# Reshaping a minibinder against a neocarzinostatin family protein

The starting design was a 67-residue minibinder that laid two helices against a neocarzinostatin family protein from Streptomyces. All structures and binding effects described here are a model's predictions, plausible perhaps, but never measured.

Target sequence: MKDLITRSRIAKLAASGAAVAATVLLATPASAATAISVTPSSGLSDGQTVTVSGSGYTPGAAVNVGECASATLCSNDVKFLTADANGAISTTLAVKKTFVAKDWSTGQDVTVDCAAAGTQCNVTAWEQTTGNTVQNISFN

Starting binder: DDLDAISTPAERLAAYTRRFFSEMGYYLKEKGKGPKGFTPEEEKEQIEYMKMIVKKMKKYAAEAAAQ

A model of the two together, with the target as the first chain:
Amino acid sequence: MKDLITRSRIAKLAASGAAVAATVLLATPASAATAISVTPSSGLSDGQTVTVSGSGYTPGAAVNVGECASATLCSNDVKFLTADANGAISTTLAVKKTFVAKDWSTGQDVTVDCAAAGTQCNVTAWEQTTGNTVQNISFN
Amino acid sequence: DDLDAISTPAERLAAYTRRFFSEMGYYLKEKGKGPKGFTPEEEKEQIEYMKMIVKKMKKYAAEAAAQ
């Protein structure tokens, strides 16, 4: 059942222009890693716009950027970008001290509080081939 | 494809993590289309698929940490 659903979702994803299943990854020594810079990344106010720039992405590929509290707990407010011919991205992002995310363990929405003890919020950029890159952020 | 067949827990974790972010992007894009995106059944199926992916990520993260 889930495998058939997975194949159906992959087909629909491909039809909407989303990434195909995992592409060939060249295992090269010293491959350039993806990197992002978030400015500012500390002393942030709720709703503050930050500049996100990044490099090392596959030229022309979809790169998504969002605020997260863990690998699986990200804001529903995501920037959908395309890496330029140099493999670079640039965007602005409004980061929130509290935000709604879907908890993918339960399928339910939760509110993340970046000020809560034990919570480390970040900006994550992700691309299917190169994976994800994280820059921690902090609020006043 | 069978991501569980990848040779090490760390590599399986990496593969499931890439799948997670790809499928989350797909979910958010479809959800943003409102009525023209997911049917209720399709959305439910995608959420159950994402829950399975997270379960695998937790499993292989624990196995990788034990090595």
């Amino acid at each position: 059942m889930k495998d058939l659903i997975t194949r159906s979702r992959i087909a629909k994803l491909a039809a909407s222009g989303a990434a195909v299943a995992a592409t060939v990854l060249l295992a090269t020594p010293a491959s350039a890693a993806t990197a992002i810079s978030v400015t500012p990344s500390s002393g942030l106010s709720d709703g503050q716009t930050v500049t996100v720039s990044g490099s090392g992405y596959t030229p022309g590929a979809a790169v998504n950027v969002g605020e997260c509290a863990s690998a699986t707990l990200c804001s529903n407010d995501v920037k959908f970008l395309t890496a330029d011919a140099n493999g670079a991205i640039s965007t602005t992002l409004a980061v929130k001290k509290t935000f709604v995310a879907k908890d993918w363990s339960t399928g339910q929405d939760v509110t993340v509080d970046c000020a809560a003890a034990g919570t480390q919020c970040n900006v994550t950029a992700w691309e299917q081939t190169t994976g994800n890159t994280v820059q921690n952020i902090s609020f006043n | 494809d069978d991501l569980d067949a990848i040779s090490t827990p760390a590599e399986r974790l990496a593969a499931y993590t890439r799948r997670f972010f790809s499928e989350m992007g797909y979910y958010l894009k479809e959800k943003g289309k409102g009525p023209k995106g997911f049917t209720p059944e399709e959305e439910k199926e995608q959420i159950e698929y994402m829950k399975m992916i997270v379960k695998k990520m937790k499993k292989y993260a624990a196995e990788a940490a034990a090595q």

On the binder's first helix, Phe21 and Met24 met target Trp126, while Leu28 and Lys29 reached target Val78 and Phe80, respectively. Binder Phe20 and Tyr27 joined Ile47, Met50 and Val54 of the second helix around Trp104, in a target loop. This design was the first reference, the best so far, on which mutants were built and against which they were judged.

## Ile47→Arg

Binder Ile47 rested against target Trp104. With arginine there, predicted affinity fell. Arg47 only grazed the ring, and the shifted binder lost other second-helix contacts, including the hydrogen bond from its Lys58 to target Ser105. Those losses probably mattered in this setting.

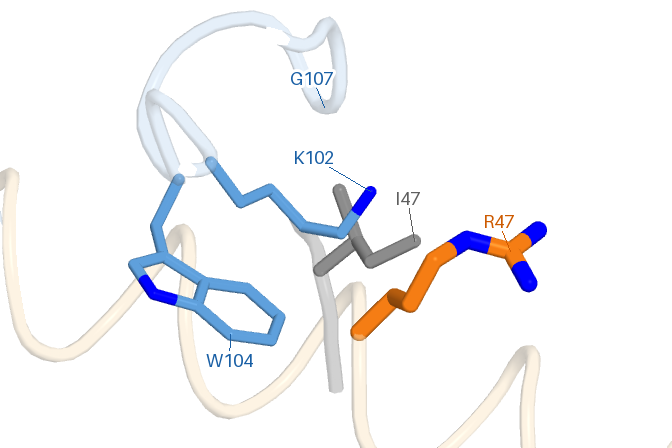
Ile47→Arg near target Lys102, Trp104 and Gly107, with the old side chain gray, the new one orange and target residues blue. Here and below, any dashes link polar atoms that lie close in one sampled model; the discussion ignores those that don't recur across predictions.

## Glu42→Gln

Glu42, in the second helix, had no lasting contact with the target. The mutant scored about level with the reference. Glutamine made no contact either, suggesting that this charge mattered little.

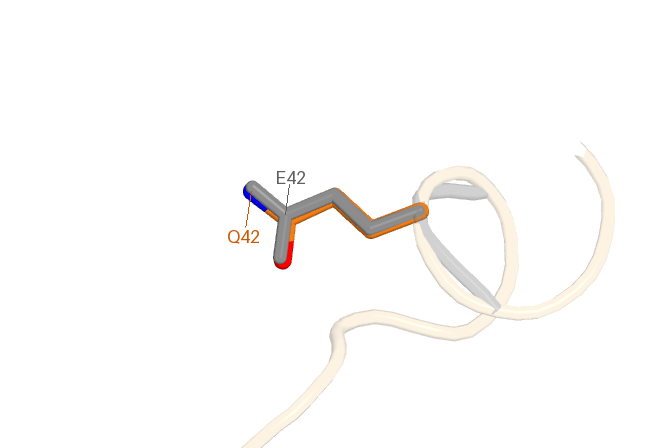
Glu42→Gln, with the old binder overlaid on the new pose and no target residue nearby.

## Lys29→Arg + Ile47→Tyr

Lys29 lay on target Phe80, and Ile47 on target Trp104. The pair came out behind in the prediction. Both contacts survived, and Tyr47 added hydrogen bonds to the target backbone at Thr106 and Gly107, although binder Lys51 left Thr106. The contacts did not clearly explain the decline.

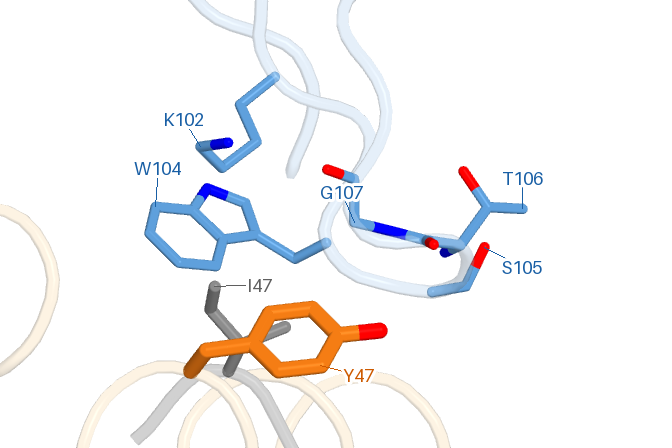
Ile47→Tyr beside target Lys102 and Trp104 through Gly107.

## Gly25→Thr

Gly25, in the first helix, scarcely reached target Asn64 and Phe80. Predicted affinity rose, and this mutant became the reference. Thr25 hydrogen-bonded to target Asn64 and Trp126 and leaned on Phe80. Threonine offers both a hydroxyl and a methyl group, which likely suited this small, partly polar space.

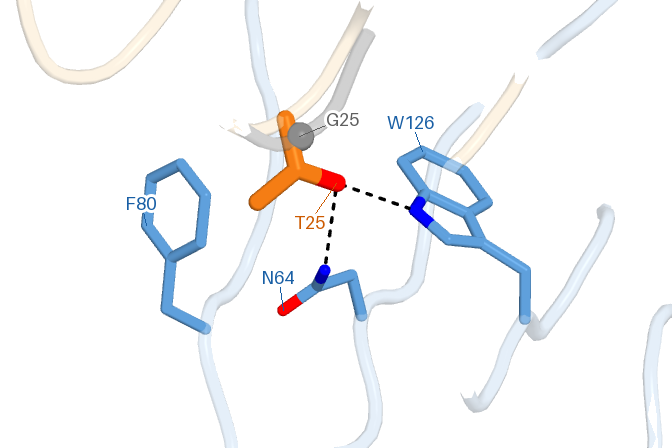
Gly25→Thr among target Asn64, Phe80 and Trp126.

## Gln46→His + Ile47→Arg

Gln46 had no stable partner, while Ile47 still touched target Trp104. The double mutant was superior by the score, and both mutations were carried forward. His46 brushed target Arg9, Arg47 settled against target Gly107, and binder Phe21 gained target Cys74. Arg47 had been unfavorable alone, so the reversal could have reflected His46, the presence of Thr25, or both.

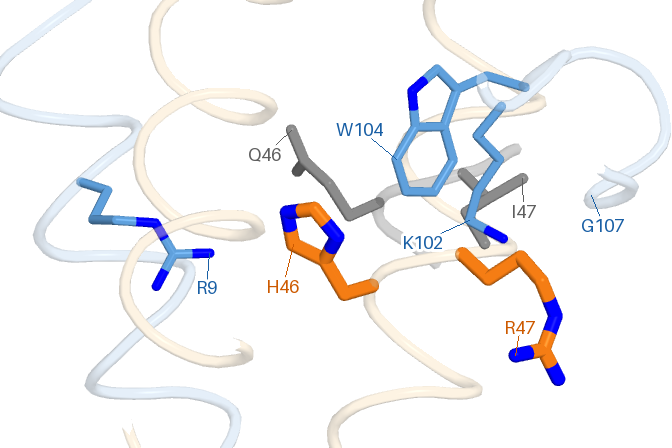
Gln46→His + Ile47→Arg with target Arg9, Lys102, Trp104 and Gly107.

## Arg18→Ala

Arg18, in the first helix, lay against target Gly131. Predicted affinity was far lower with alanine. The short side chain only skimmed target Gln128, and binder Phe21 lost target Cys74. Arginine's reach or charge may have steadied this edge of the interface.

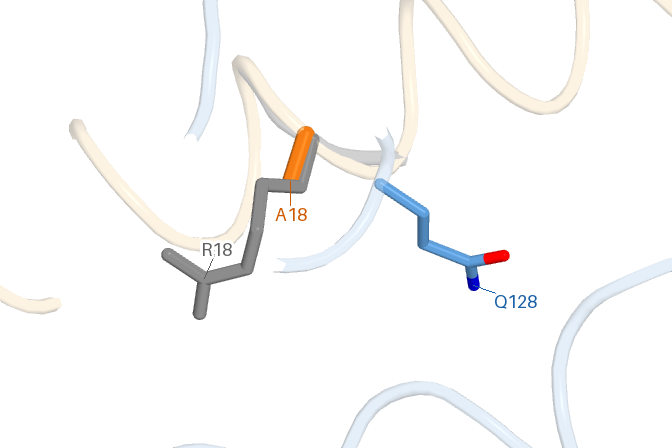
Arg18→Ala near target Gln128, with the old binder overlaid on the new pose.

## Ala14→Leu + Arg18→Leu

Ala14 had no regular contact, a helical turn from where Arg18 met target Gly131. This mutant came out far behind in the prediction. Leu14 found no partner, while Leu18 preserved the Gly131 contact. Merely covering that glycine seemed insufficient, though a cost from Leu14 could not be excluded.

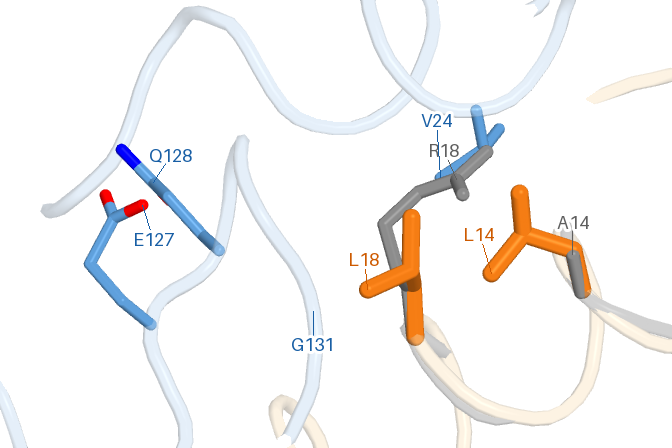
Ala14→Leu + Arg18→Leu near target Val24, Glu127, Gln128 and Gly131, with the old binder overlaid.

## Ala10→Trp + Tyr49→Trp

Neither Ala10 in the first helix nor Tyr49 in the second engaged the target consistently. Predicted affinity fell sharply. Trp49 reached target Arg9, and Trp10 remained free. These contacts left the size of the drop unexplained, and neither mutation could be singled out.

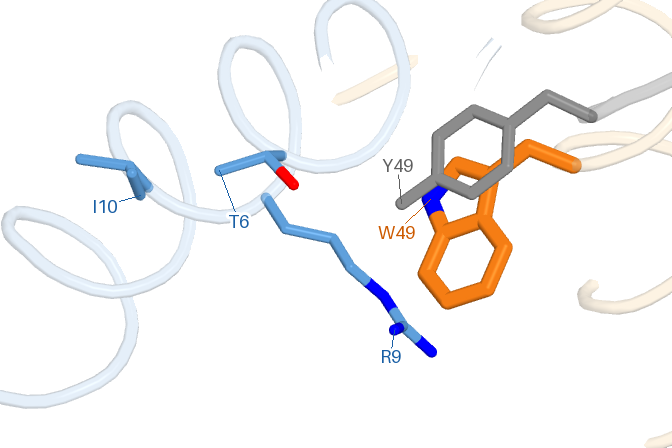
Tyr49→Trp beside target Thr6, Arg9 and Ile10.

## Met24→Phe

Met24 sat centrally, against target Cys74 and Trp126. Phenylalanine came out ahead in the prediction and entered the reference. It kept both partners and added target Trp104, so a rigid aromatic ring probably filled the space between the tryptophans better. Binder Leu28 also gained target Phe80, and binder Arg47 gained Trp104, while binder Tyr27 left target Lys102.

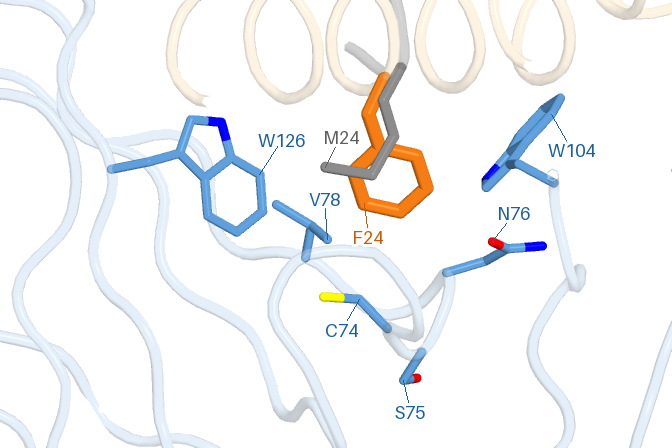
Met24→Phe among target Cys74, Val78, Trp104 and Trp126.

## Gly32→Ala

Gly32, late in the first helix, lay clear of the target. Predicted affinity was essentially unchanged, so glycine stayed. Alanine generally favors helices, but it added no contact here.

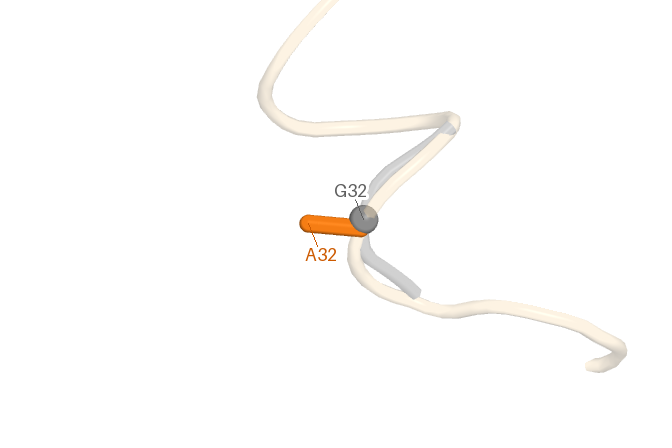
Gly32→Ala, with no target residue close enough to show.

## Phe24→Leu

Phe24 bridged target Cys74, Trp104 and Trp126. Leucine was inferior by the score. It held both tryptophans but lost Cys74, suggesting that the site rewarded the ring's size and shape as well as its hydrophobicity.

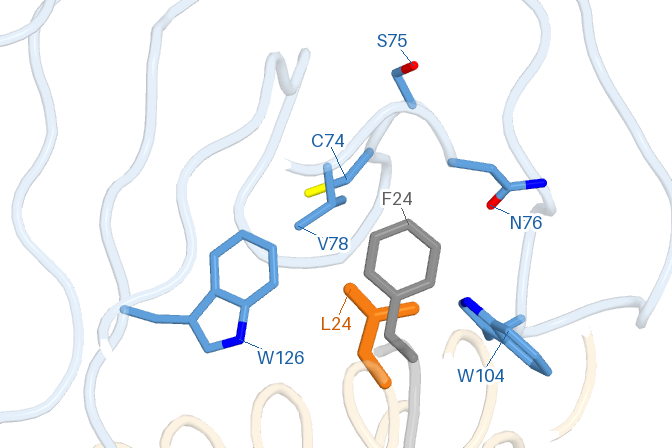
Phe24→Leu among target Cys74, Val78, Trp104 and Trp126.

## Phe38→Met

Phe38 occupied the loop between the helices, away from the target. The prediction was roughly a tie, and the reference stood. Methionine likewise stayed outside the interface, which probably explained the indifference.

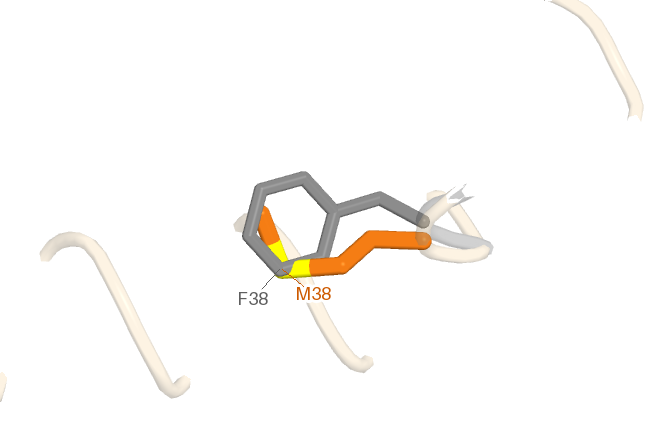
Phe38→Met, with the old binder overlaid and no target residue nearby.

## Asp1→Gln

Asp1, at the binder's amino terminus, had no settled contact. The mutation was expected neither to help nor to hurt, and was not kept. Gln1 found no consistent partner either.

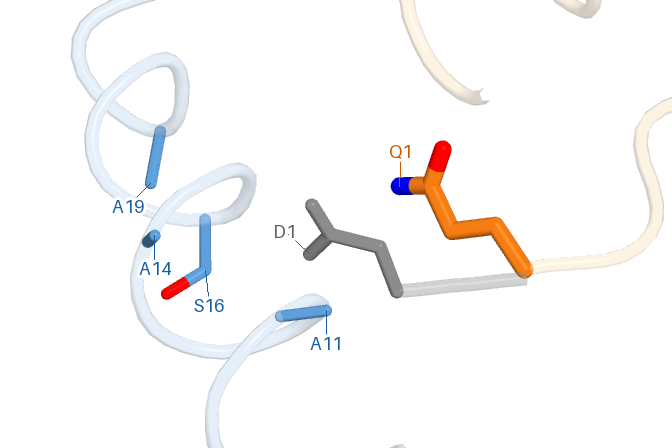
Asp1→Gln near target Ala11, Ala14, Ser16 and Ala19.

## His46→Tyr + Met52→Ala

In this reference, neither second-helix residue touched the target reliably. Predicted affinity was lower after the pair of changes. The replacements formed no stable contacts, but the binder shifted: its Arg47 lost target Gly107, while its Lys58 hydrogen-bonded to target Ser105. An indirect effect on helix placement was possible.

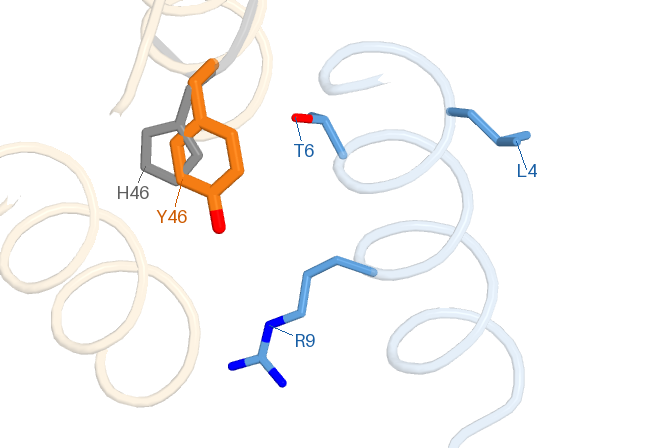
His46→Tyr near target Leu4, Thr6 and Arg9.

## Ile6→Leu + Glu11→Ala

Ile6, in the opening loop, and Glu11, in the first helix, both lacked firm target contacts. The score hardly moved, and neither mutation was retained. Although the new residues stayed unengaged, binder Tyr49 met target Arg9 and binder Lys58 bonded to target Ser105, apparently to little effect.

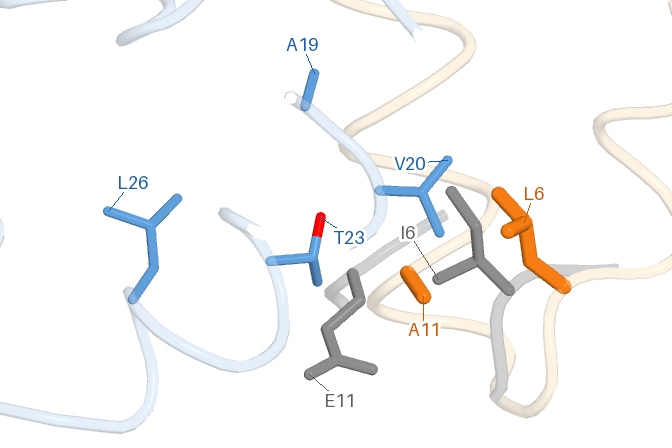
Ile6→Leu + Glu11→Ala near target Ala19, Val20, Thr23 and Leu26.

## Asp1→Gln + Phe24→Lys

Asp1 was free, whereas Phe24 nestled among target Cys74, Trp104 and Trp126. Together the mutations were expected to hurt severely. Lys24 lost Trp126 and only grazed the other two. Binder Phe21 also lost target Cys74 and Thr124, and binder Arg18 left target Gly131. Because Asp1→Gln alone had been neutral, the likely cause was lysine's charge in a hydrophobic site.

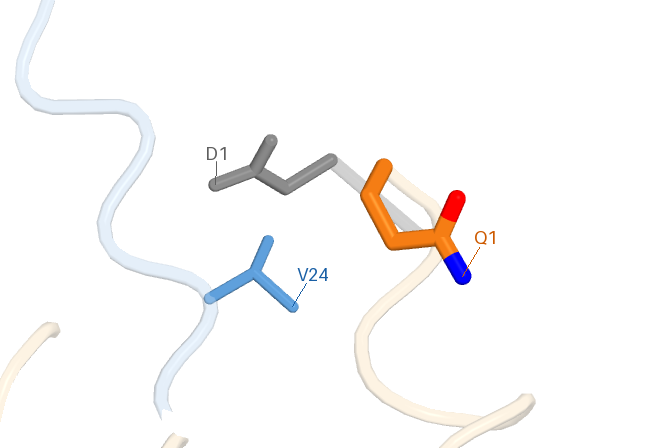
Asp1→Gln near target Val24, with the old binder overlaid.

## Thr25→Trp

Thr25 hydrogen-bonded to target Asn64 and Trp126 and touched target Phe80. With tryptophan, predicted affinity fell. The large ring contacted all three plus target Val78, but both hydrogen bonds vanished. Binder Phe24 lost Trp126 and binder Leu28 lost Phe80, as though the added bulk had displaced its neighbors.

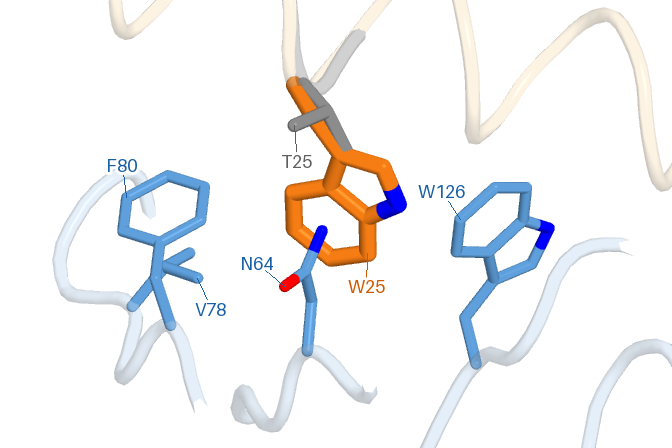
Thr25→Trp among target Asn64, Val78, Phe80 and Trp126, with the old binder overlaid.

## Tyr49→Gln

Tyr49 had no persistent partner in the reference. Glutamine scored about the same and was not adopted. It too stayed off the target, and the returning hydrogen bond from binder Lys58 to target Ser105 again brought no evident benefit.

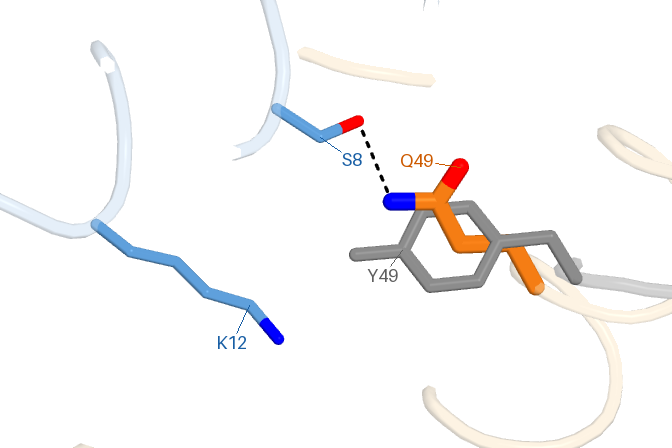
Tyr49→Gln near target Ser8 and Lys12.

## Asp1→Glu + Lys29→Arg

Asp1 made no dependable contact, and Lys29 rested on target Phe80. Predicted affinity held about steady, leaving the reference in place. Glu1 remained free and Arg29 only brushed Phe80, suggesting that close packing at position 29 was not critical.

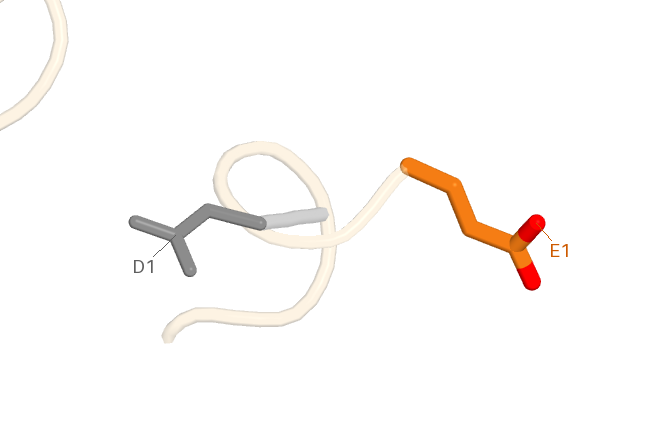
Asp1→Glu, with the old binder overlaid and no target residue nearby.

## Gly25→Thr + Gln46→His + Ile47→Arg + Met24→Phe

The best design carried these four mutations. It came out far ahead of the start in the prediction, with a confidently modelled interface.

Final binder: DDLDAISTPAERLAAYTRRFFSEFTYYLKEKGKGPKGFTPEEEKEHREYMKMIVKKMKKYAAEAAAQ

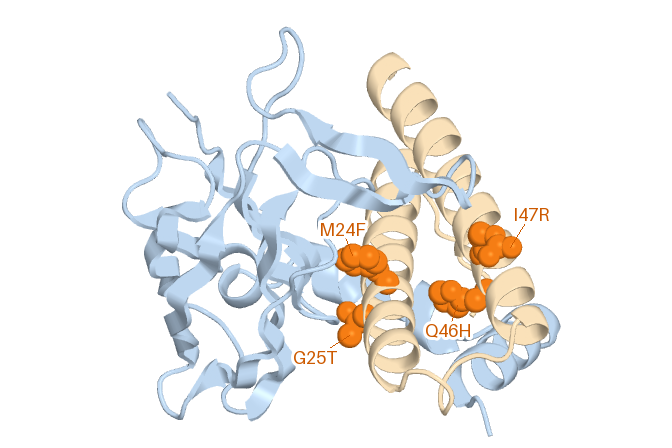
The final complex, with the target pale blue, the binder pale orange and side chains that differ from the start as orange spheres.

The predictions favored an aromatic center on the first helix: Phe20 against target Thr72 and Trp104, Phe21 against the patch around target Trp126, and Phe24 spanning target Cys74 and both tryptophans. Beside it, they preferred a small hydrogen-bonding residue, Thr25, facing target Asn64 and Trp126, and arginine at position 18 near target Gly131.

Binder Leu28 covered target Val78 and Phe80, while binder Tyr27, Arg47 and Met50 surrounded target Trp104. Arg47 was favored only in the company of His46 and Thr25.

The changes to avoid, by these predictions, were a smaller or charged side chain at position 24, a bulky one at 25, removal of Arg18, and paired tryptophans at 10 and 49. Most substitutions outside the interface made little computed difference, and added contacts alone did not ensure higher predicted affinity.